Scientist: The target is dienelactone hydrolase from Synechococcales, with this sequence: MKSEWIVIKEGSVPLRCWWSKPSQGRDEIVEGPNRVALVLPEIFGVNNWVRSVADRLATRGIPALAMPLFSRTAPELELGYSEDNLIEGRRHKDSTSMEQILTDTYTAICWLNKQLDQPQITVIGFCFGGHAALITATMTEVRETFNFYGAGVSKTRPGGGAPSLELLPQVSGRLTCLCGTADPLIPTSDRQAIQAALRMQDPDEERLRYVEIIGADHGFMCEERDSFAAEASALGWHLLLESLER

The starting binder is a nanobody, numbered sequentially along its chain: EVQLLESGGGLVQPGGSLRLSCAASGFIHEVYIVSWVRQAPGKGPEWVSGIMRTTHQAYYARSVEGRFTISRDNSKNTLYLQMNSLRAEDTAVYYCAKPDHRSQDVWDLVNEHRGQGTLVTVSS

Folding the sequences together gives this model.
């Protein structure tokens, strides 16, 4: 596995991304789907943990690009999880719009299309990145999306307007939304709204799936946070890898 | 090391049912997720179902959801897979698997921490 910082300059702002590639023992990508992951961070930027998500995917043979969501206010943001860092990260989140998210994720997807021959793109996002992943799932280029505990999708949209959940009719790929029952940022009424909206668009739940994890808190996937839950995290990885390694 | 013993496989007609068992020595109750994995002839391993220790939540691959039921009996240190409405494509060797303390790779579990498996053949 090889990982490096790269800068994608083709869009409206430079995107400083972490690019993780599988080991080079086999350089034939002649047949079969080229799978690639686009990883969208929490409000703490492309920090150590987010880079480790990309690295772990690459170790499993799946190239992964972790991209920033705050390139206009903090292009190189890497925060820890202190209260002061949370306040700073939230400030950048509050300055970010759906239009900016779509512009930047589209730029990253175009870059990935140049690196790989017709890749099958999976978008994976955590917290605010989960909300951004749902927004990005409206692009026809996105074959599958994992929204890990994306808060506010039933009530808000970055930059204002109707809730992001109303975008579901525009999602043509697969989508899995994972929420914990102990997550204070996604209370019961919000989780019910998410589940209902997904079922309305896909009554058989074959393409749009809601996964609820009993007892999990906001950030349950992140080993570096107090909210980490090893059992819930293991389930999240199992569902993700099952999909990516089919 | 962990010893896992699968049983309950056999030949069954489409639409039939089987119940698989996995007996484990000494430690299934300390494992966060215990899983069933299957390998069809000429194919790679496929995760089928998992069950969480603390919450008892069960999770299923899309191909088996609604037809299979995973359960565990911690007092007997045993994992079960009830398979209903069986189809030809369910034909495989079925393994139970557990992660080691530090691994999240379900496919490594098939190769490192699994039993010899039990063959399920679904054929008319």
């Amino acid at each position: 596995m090889k990982s490096e910082w790269i800068v994608i300059k083709e869009g409206s702002v430079p995107l400083r991304c972490w690019w993780s590639k599988p080991s080079q023992g086999r350089d034939e990508i002649v047949e079969g789907p080229n799978r690639v992951a686009l990883v969208l961070p929490e409000i703490f930027g492309v920090n150590n943990w987010v880079r480790s998500v990309a690295d772990r995917l690459a170790t499993r043979g799946i190239p992964a690009l972790a991209m920033p969501l705050f390139s206009r206010t903090a292009p190189e943001l890497e925060l820890g999880y202190s209260e002061d860092n949370l306040i700073e990260g939230r400030r950048h989140k509050d300055s970010t719009s759906m239009e900016q998210i779509l512009t930047d994720t589209y730029t990253a997807i175009c870059w990935l299309n140049k690196q790989l021959d017709q890749p099958q793109i999976t978008v994976i996002g955590f917290c605010f990145g989960g909300h951004a992943a749902l927004i990005t799932a409206t692009m026809t280029e996105v074959r599958e999306t994992f929204n890990f505990y994306g808060a506010g999708v039933s009530k808000t949209r970055p930059g204002g307007g109707a809730p992001s959940l109303e975008l579901l009719p525009q999602v043509s790929g697969r989508l899995t939304c994972l929420c914990g029952t102990a997550d204070p940022l996604i209370p019961t009424s919000d989780r019910q709204a998410i589940q209902a909206a997904l079922r309305m668009q896909d009554p058989d739940e074959e393409r749009l799936r809601y996964v609820e994890i009993i007892g999990a808190d906001h950030g349950f996937m992140c080993e570096e946070r107090d909210s980490f839950a090893a059992e819930a995290s293991a389930l999240g990885w199992h569902l993700l890898l099952e999909s990516l390694e089919r | 090391e962990v010893q896992l013993l699968e049983s309950g496989g056999g030949l069954v007609q489409p639409g039939g049912s089987l119940r698989l068992s996995c007996a484990a020595s000494g430690f299934i109750h300390e494992v966060y997720i215990v899983s069933w994995v299957r390998q069809a002839p000429g194919k790679g391993p496929e995760w089928v179902s998992g069950i969480m220790r603390t919450t008892h939540q069960a999770y299923y691959a899309r191909s088996v959801e609604g037809r299979f039921t995973i359960s565990r009996d911690n007092s007997k240190n045993t994992l079960y897979l009830q398979m209903n409405s069986l189809r030809a494509e369910d034909t495989a060797v079925y393994y139970c698997a557990k992660p080691d303390h530090r691994s999240q790779d379900v496919w490594d579990l098939v190769n490192e921490h699994r039993g010899q498996g039990t063959l399920v053949t679904v054929s008319s």

All structures and binding effects here are model predictions, so experiments might show something different.

What does Met52Ser do in the binder's CDR2 loop?

Colleague: It is predicted to weaken binding. Met52 rests against Glu231 on a target helix, whereas the serine variant cannot be placed reliably on the target. Serine is much shorter and more polar, so it probably leaves empty some space that methionine fills. The starting design remains the parent, the best design so far on which each variant is built.

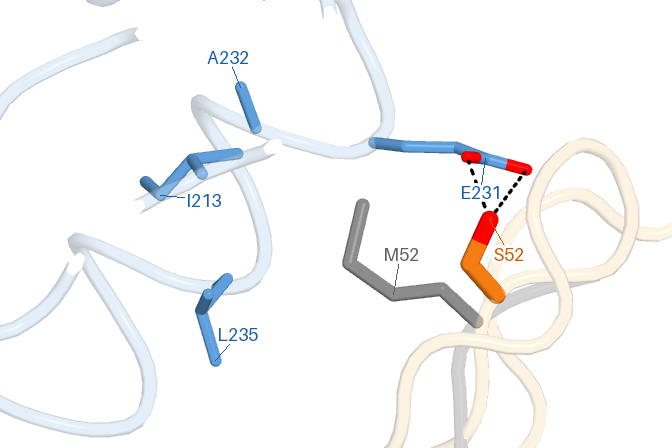
Met52Ser is shown with the old side chain gray, the new one orange, and target Ile213, Glu231, Ala232 and Leu235 blue. Throughout, dashed lines are the polar contacts of just the one model drawn; only those that persist from model to model count as bonds in the text.

Scientist: What about Thr54Val together with Asp105Asn?

Colleague: The modelled interface deteriorates. In the parent, CDR2's Thr54 hydrogen-bonds to target Glu231, and CDR3's Asp105 forms a salt bridge with target Arg60. The replacements keep roughly the same shapes but remove a hydroxyl and a charge. No dependable binding arrangement emerges, and either mutation could be responsible.

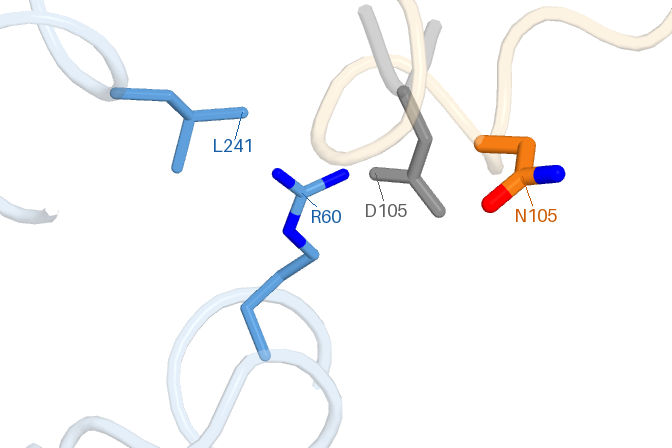
Asp105Asn is overlaid on the parent's pose beside target Arg60 and Leu241.

Scientist: How does Thr55Gly fare?

Colleague: It comes out behind in the prediction. Thr55, in CDR2, touches Ile214 in a target loop. Glycine has no side chain to offer and makes the backbone more flexible, either of which might explain why this variant's position on the target is uncertain.

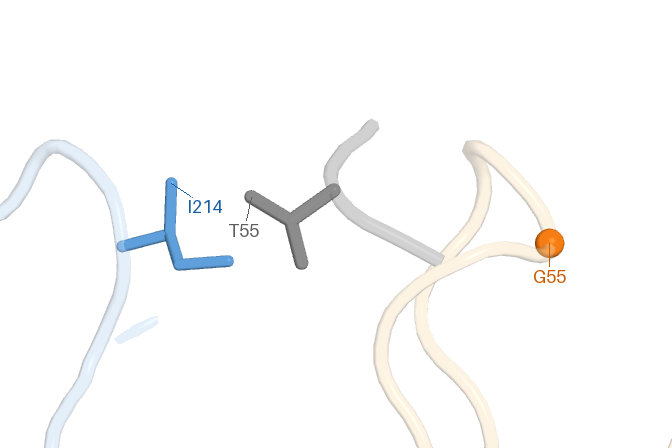
Thr55Gly is superimposed on the parent's pose next to target Ile214.

Scientist: And Gln57Lys, further along CDR2?

Colleague: The calculation disfavors it. Gln57 hydrogen-bonds to the backbone of target Glu212 and Ile214 and also lies against Ile214. Its amide can both donate and accept hydrogen bonds, while lysine's charged tip only donates. That mismatch is a plausible cause, though there is no trustworthy lysine complex to inspect.

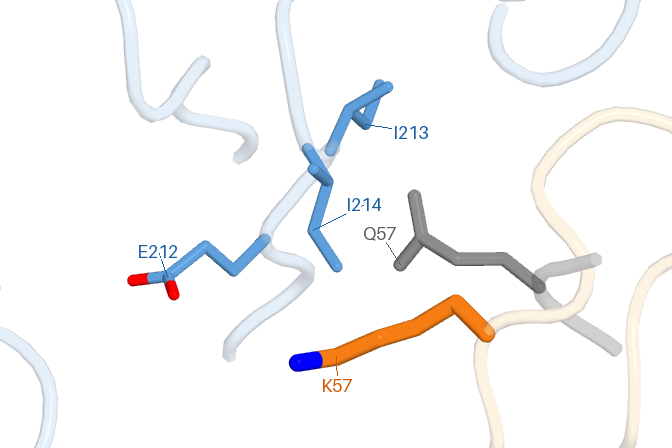
Gln57Lys appears with target Glu212, Ile213 and Ile214.

Scientist: What happens with Gln57Ile?

Colleague: This is predicted to be deleterious too, and the docking is again unresolved. Isoleucine could in principle sit against target Ile214, but its side chain cannot hydrogen-bond to the backbone there. Together with lysine, it suggests that the site depends on glutamine's particular polar group.

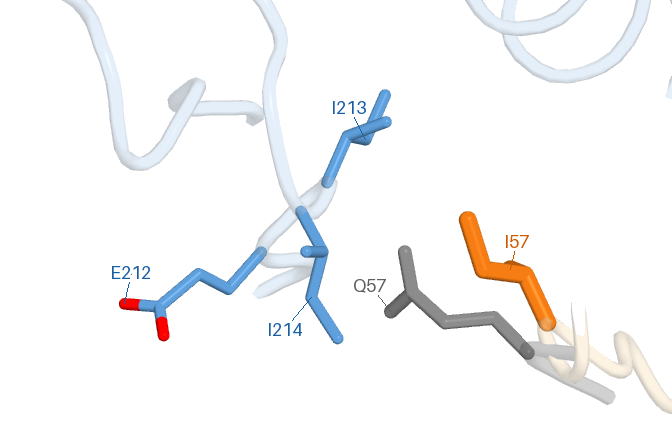
Gln57Ile is laid onto the parent's pose near target Glu212, Ile213 and Ile214.

Scientist: Suppose Ile33Asn is combined with Trp107Lys?

Colleague: The pair is predicted to weaken binding. Ile33 in CDR1 nestles against Ala234 and Leu235 on the target helix, while Trp107 in CDR3 touches and hydrogen-bonds to target Glu245. The variant has no convincing placement. Both mutations give up hydrophobic surface, which may matter, but their effects cannot be separated.

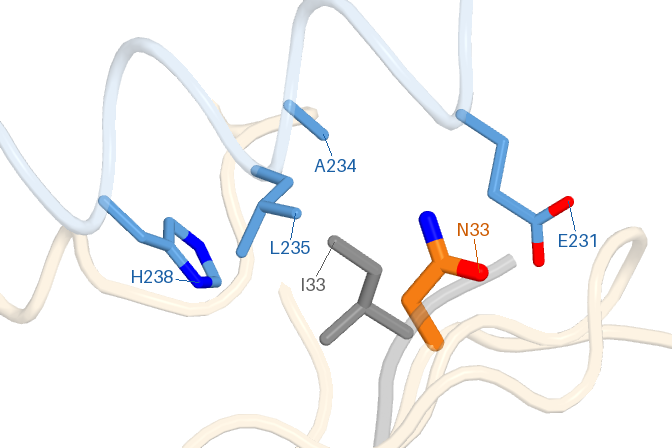
Ile33Asn is overlaid on the parent's pose with target Glu231, Ala234, Leu235 and His238.

Scientist: What about Ile33Arg with Asp105Met?

Colleague: That combination is predicted to be about neutral, so the parent stays. Binder residue 33 trades target Ala234 and Leu235 for packing and a hydrogen bond with His238. Residue 105 gives up its salt bridge to target Arg60 and meets Glu223 instead. Elsewhere, binder Glu46 and Arg53 gain salt bridges to target Arg246 and Glu231, respectively, while binder Tyr32 loses contact with Ala230 and Glu231. The gains and losses seem to cancel.

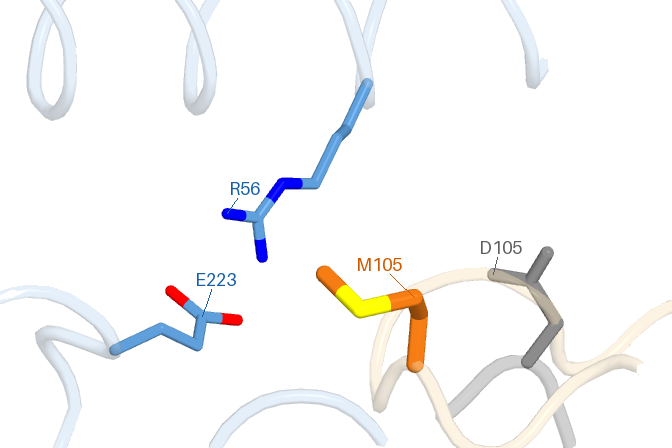
Asp105Met is shown near target Arg56 and Glu223, with the parent laid onto the new pose.

Scientist: How does Met52Tyr compare with the parent?

Colleague: It falls behind in the prediction, with no well-defined complex. Methionine can bend to fit against target Glu231, whereas tyrosine's broad, rigid ring may be hard to accommodate there.

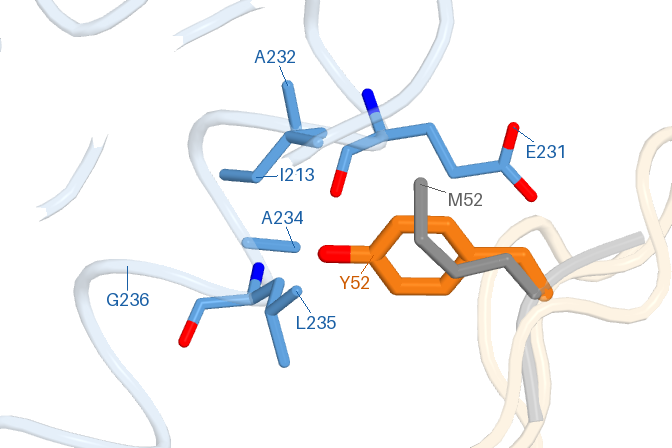
Met52Tyr is superimposed on the parent's pose among target residues including Ile213, Glu231 and Leu235.

Scientist: And Gln57Val paired with Trp107Asp?

Colleague: The modelled interface deteriorates, leaving the binder's orientation unclear. Valine cannot reproduce Gln57's hydrogen bonds to the target backbone, and aspartate puts a negative charge where Trp107 meets the acidic target Glu245. The result fits the other mutations at position 57, although either change could contribute.

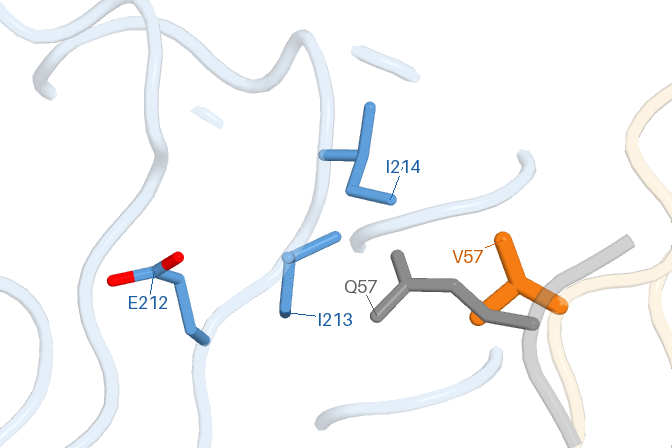
Gln57Val is laid onto the parent's pose beside target Glu212, Ile213 and Ile214.

Scientist: What does Met52Phe do?

Colleague: It is disfavored by the calculation, and no reliable structure shows what replaces the contact with target Glu231. Phenylalanine lacks tyrosine's hydroxyl, so that group alone is unlikely to be the trouble. With serine and both rings behind, methionine's size and flexibility appear to suit this spot.

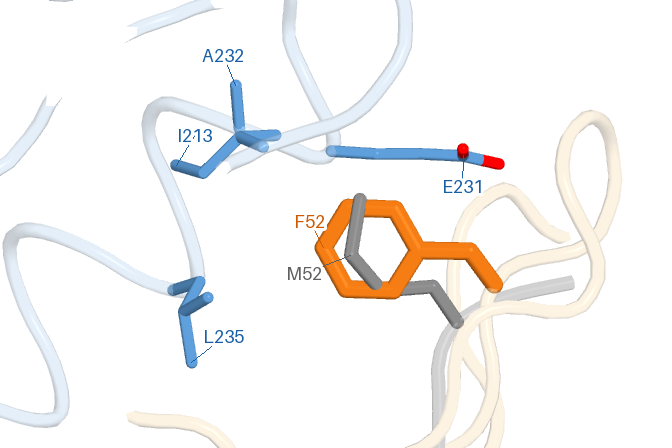
Met52Phe appears with target Ile213, Glu231, Ala232 and Leu235.

Scientist: Over in CDR1, what about Tyr32Arg?

Colleague: Binding is predicted to weaken. Tyr32 lies against target Ala230 and Glu231. Arginine might be expected to pair with that glutamate, yet the variant has no settled placement. A nearby opposite charge apparently does not make up for the ring's packing.

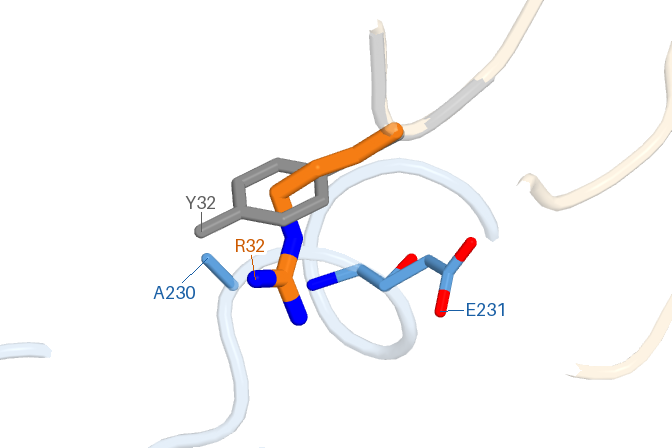
Tyr32Arg is overlaid on the parent's pose next to target Ala230 and Glu231.

Scientist: How does Asp105Ser fare?

Colleague: The modelled interface improves, and this variant becomes the parent. The salt bridge to target Arg60 disappears, and Ser105 makes no persistent contact with the target. However, the binder shifts, and its framework Glu46 gains packing and a salt bridge with target Arg246. Serine's own contacts do not explain the gain; perhaps removing the aspartate lets the whole binder sit more favorably.

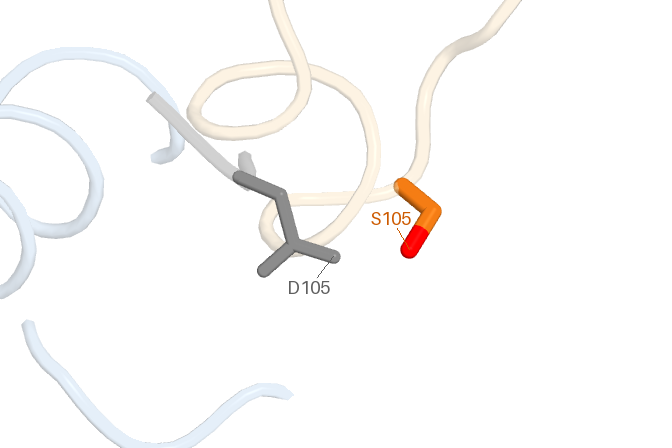
Asp105Ser is shown with the earlier binder laid onto the new pose and no target residue close enough to draw.

Scientist: On that parent, what does Thr54Ser do?

Colleague: It comes out behind in the prediction. Thr54 hydrogen-bonds to target Glu231, and serine keeps that bond while adding one through its backbone, so the contacts do not account for the loss. Threonine's methyl group may help hold the hydroxyl or the loop in position.

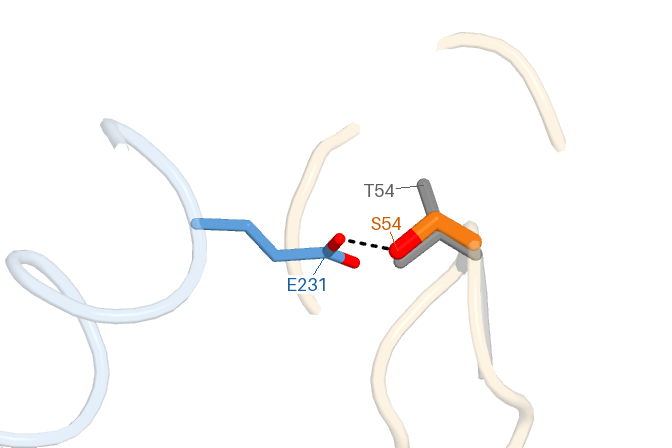
Thr54Ser is shown beside target Glu231.

Scientist: And Thr55Gly, now with Ser105 present?

Colleague: It is predicted to be strongly deleterious. Thr55 still touches target Ile214 in this parent, and with glycine the complex again becomes uncertain. A loss in both backgrounds suggests that the threonine's packing, or its restraint on the loop, still matters after the binder shifts.

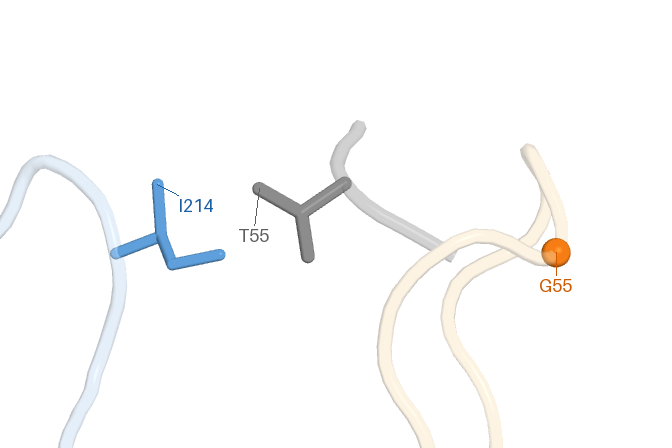
Thr55Gly is superimposed on the parent's pose near target Ile214.

Scientist: What happens with Ile33Met and Tyr59Phe together?

Colleague: They come out far ahead in the prediction, and both are carried forward. In the parent, Ile33 touches target Glu231 and Leu235. Met33 keeps Leu235, reaches His238 and makes a backbone hydrogen bond to Glu231. In CDR2, Phe59 loses tyrosine's hydrogen bond to the backbone of target Glu212, but retains Val211 and Leu235 and adds Ile213. A longer, flexible chain may follow the helix better, and a plain ring may suit that hydrophobic patch. Neither mutation appears alone, so the credit belongs to the pair.

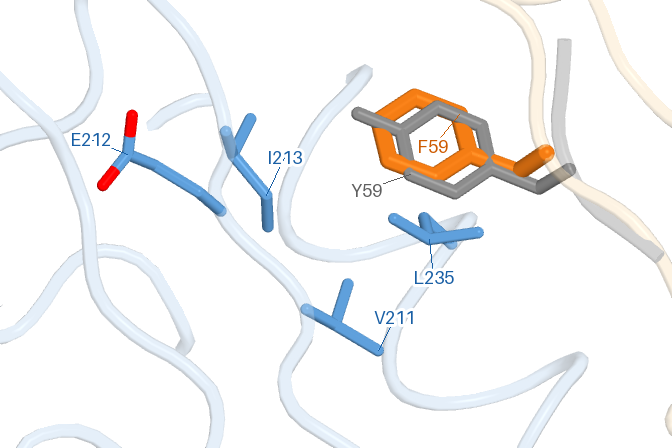
Tyr59Phe appears with target Val211, Glu212, Ile213 and Leu235.

Scientist: What about Arg53Asn with Glu112Trp?

Colleague: This variant is predicted to strengthen binding and becomes the parent. Asn53 in CDR2 preserves arginine's backbone hydrogen bond to target Glu231. In CDR3, Glu112 has no lasting target contact, whereas Trp112 lies against Ala234 and His238.

Elsewhere, binder Asp108 gains a salt bridge with target Arg60, and binder Met33 and Leu109 gain packing against Glu231 and His238, respectively. Binder Phe59 loses target Ile213, and binder Val106 loses Trp237. Covering more of the helix with a large ring is a plausible benefit, though Asn53 may also contribute.

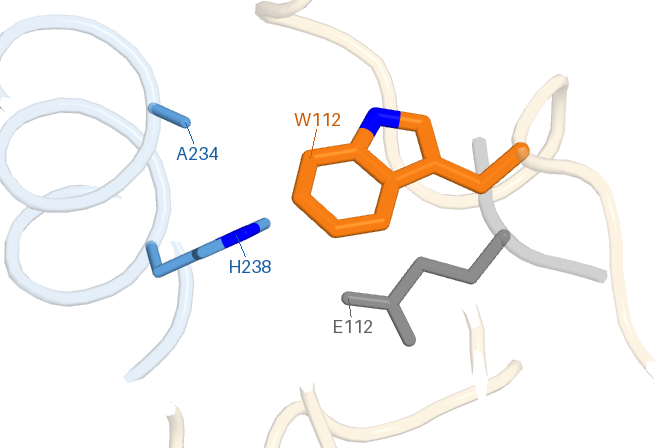
Glu112Trp is shown with target Ala234 and His238.

Scientist: How do Thr55Val and Val106Tyr fare together?

Colleague: The calculation disfavors them, so neither is kept. Val55 touches target Ile214, as threonine does. In CDR3, Val106 contacts target Ala234, while Tyr106 also reaches Glu223, Phe228 and Ser233, hydrogen-bonding to Glu223 and Ser233. Meanwhile, binder Met33 loses target His238. The larger ring may disturb neighboring packing, or Thr55's hydroxyl may matter; the contacts do not settle it.

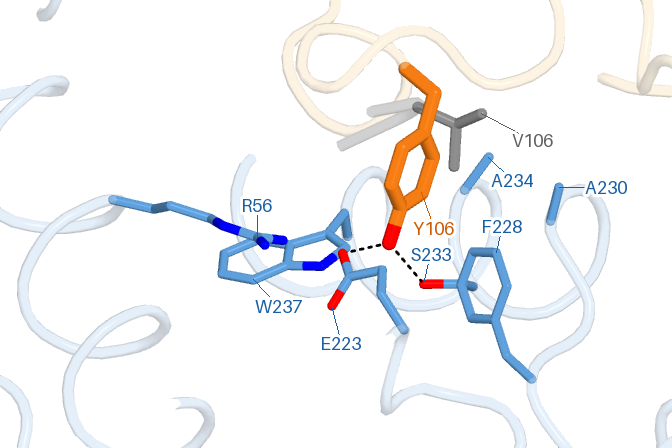
Val106Tyr appears among target residues including Glu223, Phe228, Ser233 and Ala234.

Scientist: Which design is best overall?

Colleague: The one carrying Ile33Met, Arg53Asn, Tyr59Phe, Asp105Ser and Glu112Trp. It comes out far ahead of the start in the prediction, with a confidently modelled interface. Its sequence is: EVQLLESGGGLVQPGGSLRLSCAASGFIHEVYMVSWVRQAPGKGPEWVSGIMNTTHQAFYARSVEGRFTISRDNSKNTLYLQMNSLRAEDTAVYYCAKPDHRSQSVWDLVNWHRGQGTLVTVSS

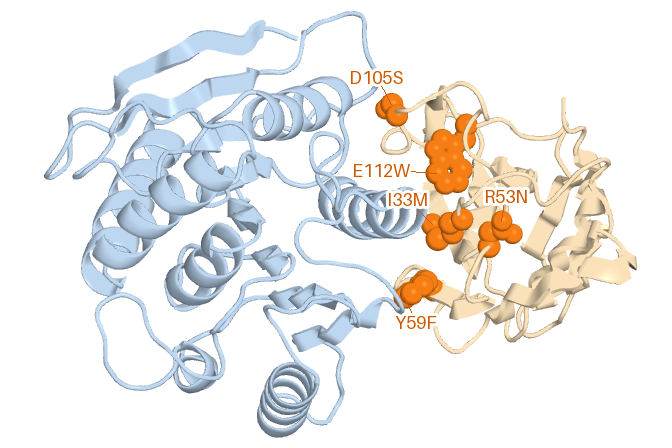
The final complex shows the target in pale blue and the binder in pale orange, with side chains that differ from the start as orange spheres.

Scientist: What does this target want from a binder?

Colleague: The predictions favor hydrophobic coverage of the target helix around Ala234, Leu235 and His238, extending to Val211 on a strand. The binder supplies this with a flexible Met33 and aromatic Phe59 and Trp112, each introduced as part of a pair, supported by Trp47, Val106 and Leu109. Binder Trp107 spreads across target Arg56, Arg60, Trp237 and Leu241.

In CDR2, they favor methionine at 52, threonine at 54 to hydrogen-bond with target Glu231, threonine at 55 against Ile214, and glutamine at 57 to engage the target backbone. In CDR3, a small neutral serine is preferred to aspartate at 105, and in the best design it is Asp108 that pairs with target Arg60.

The calculations argue against serine or aromatic rings at binder position 52, serine at 54, glycine at 55, lysine or branched hydrophobic residues at 57, and arginine at 32. They do not reliably reward extra hydrogen bonds or salt bridges. What they favor is broader packing on the helix with the CDR2 anchors at target Glu231, Glu212 and Ile214 intact.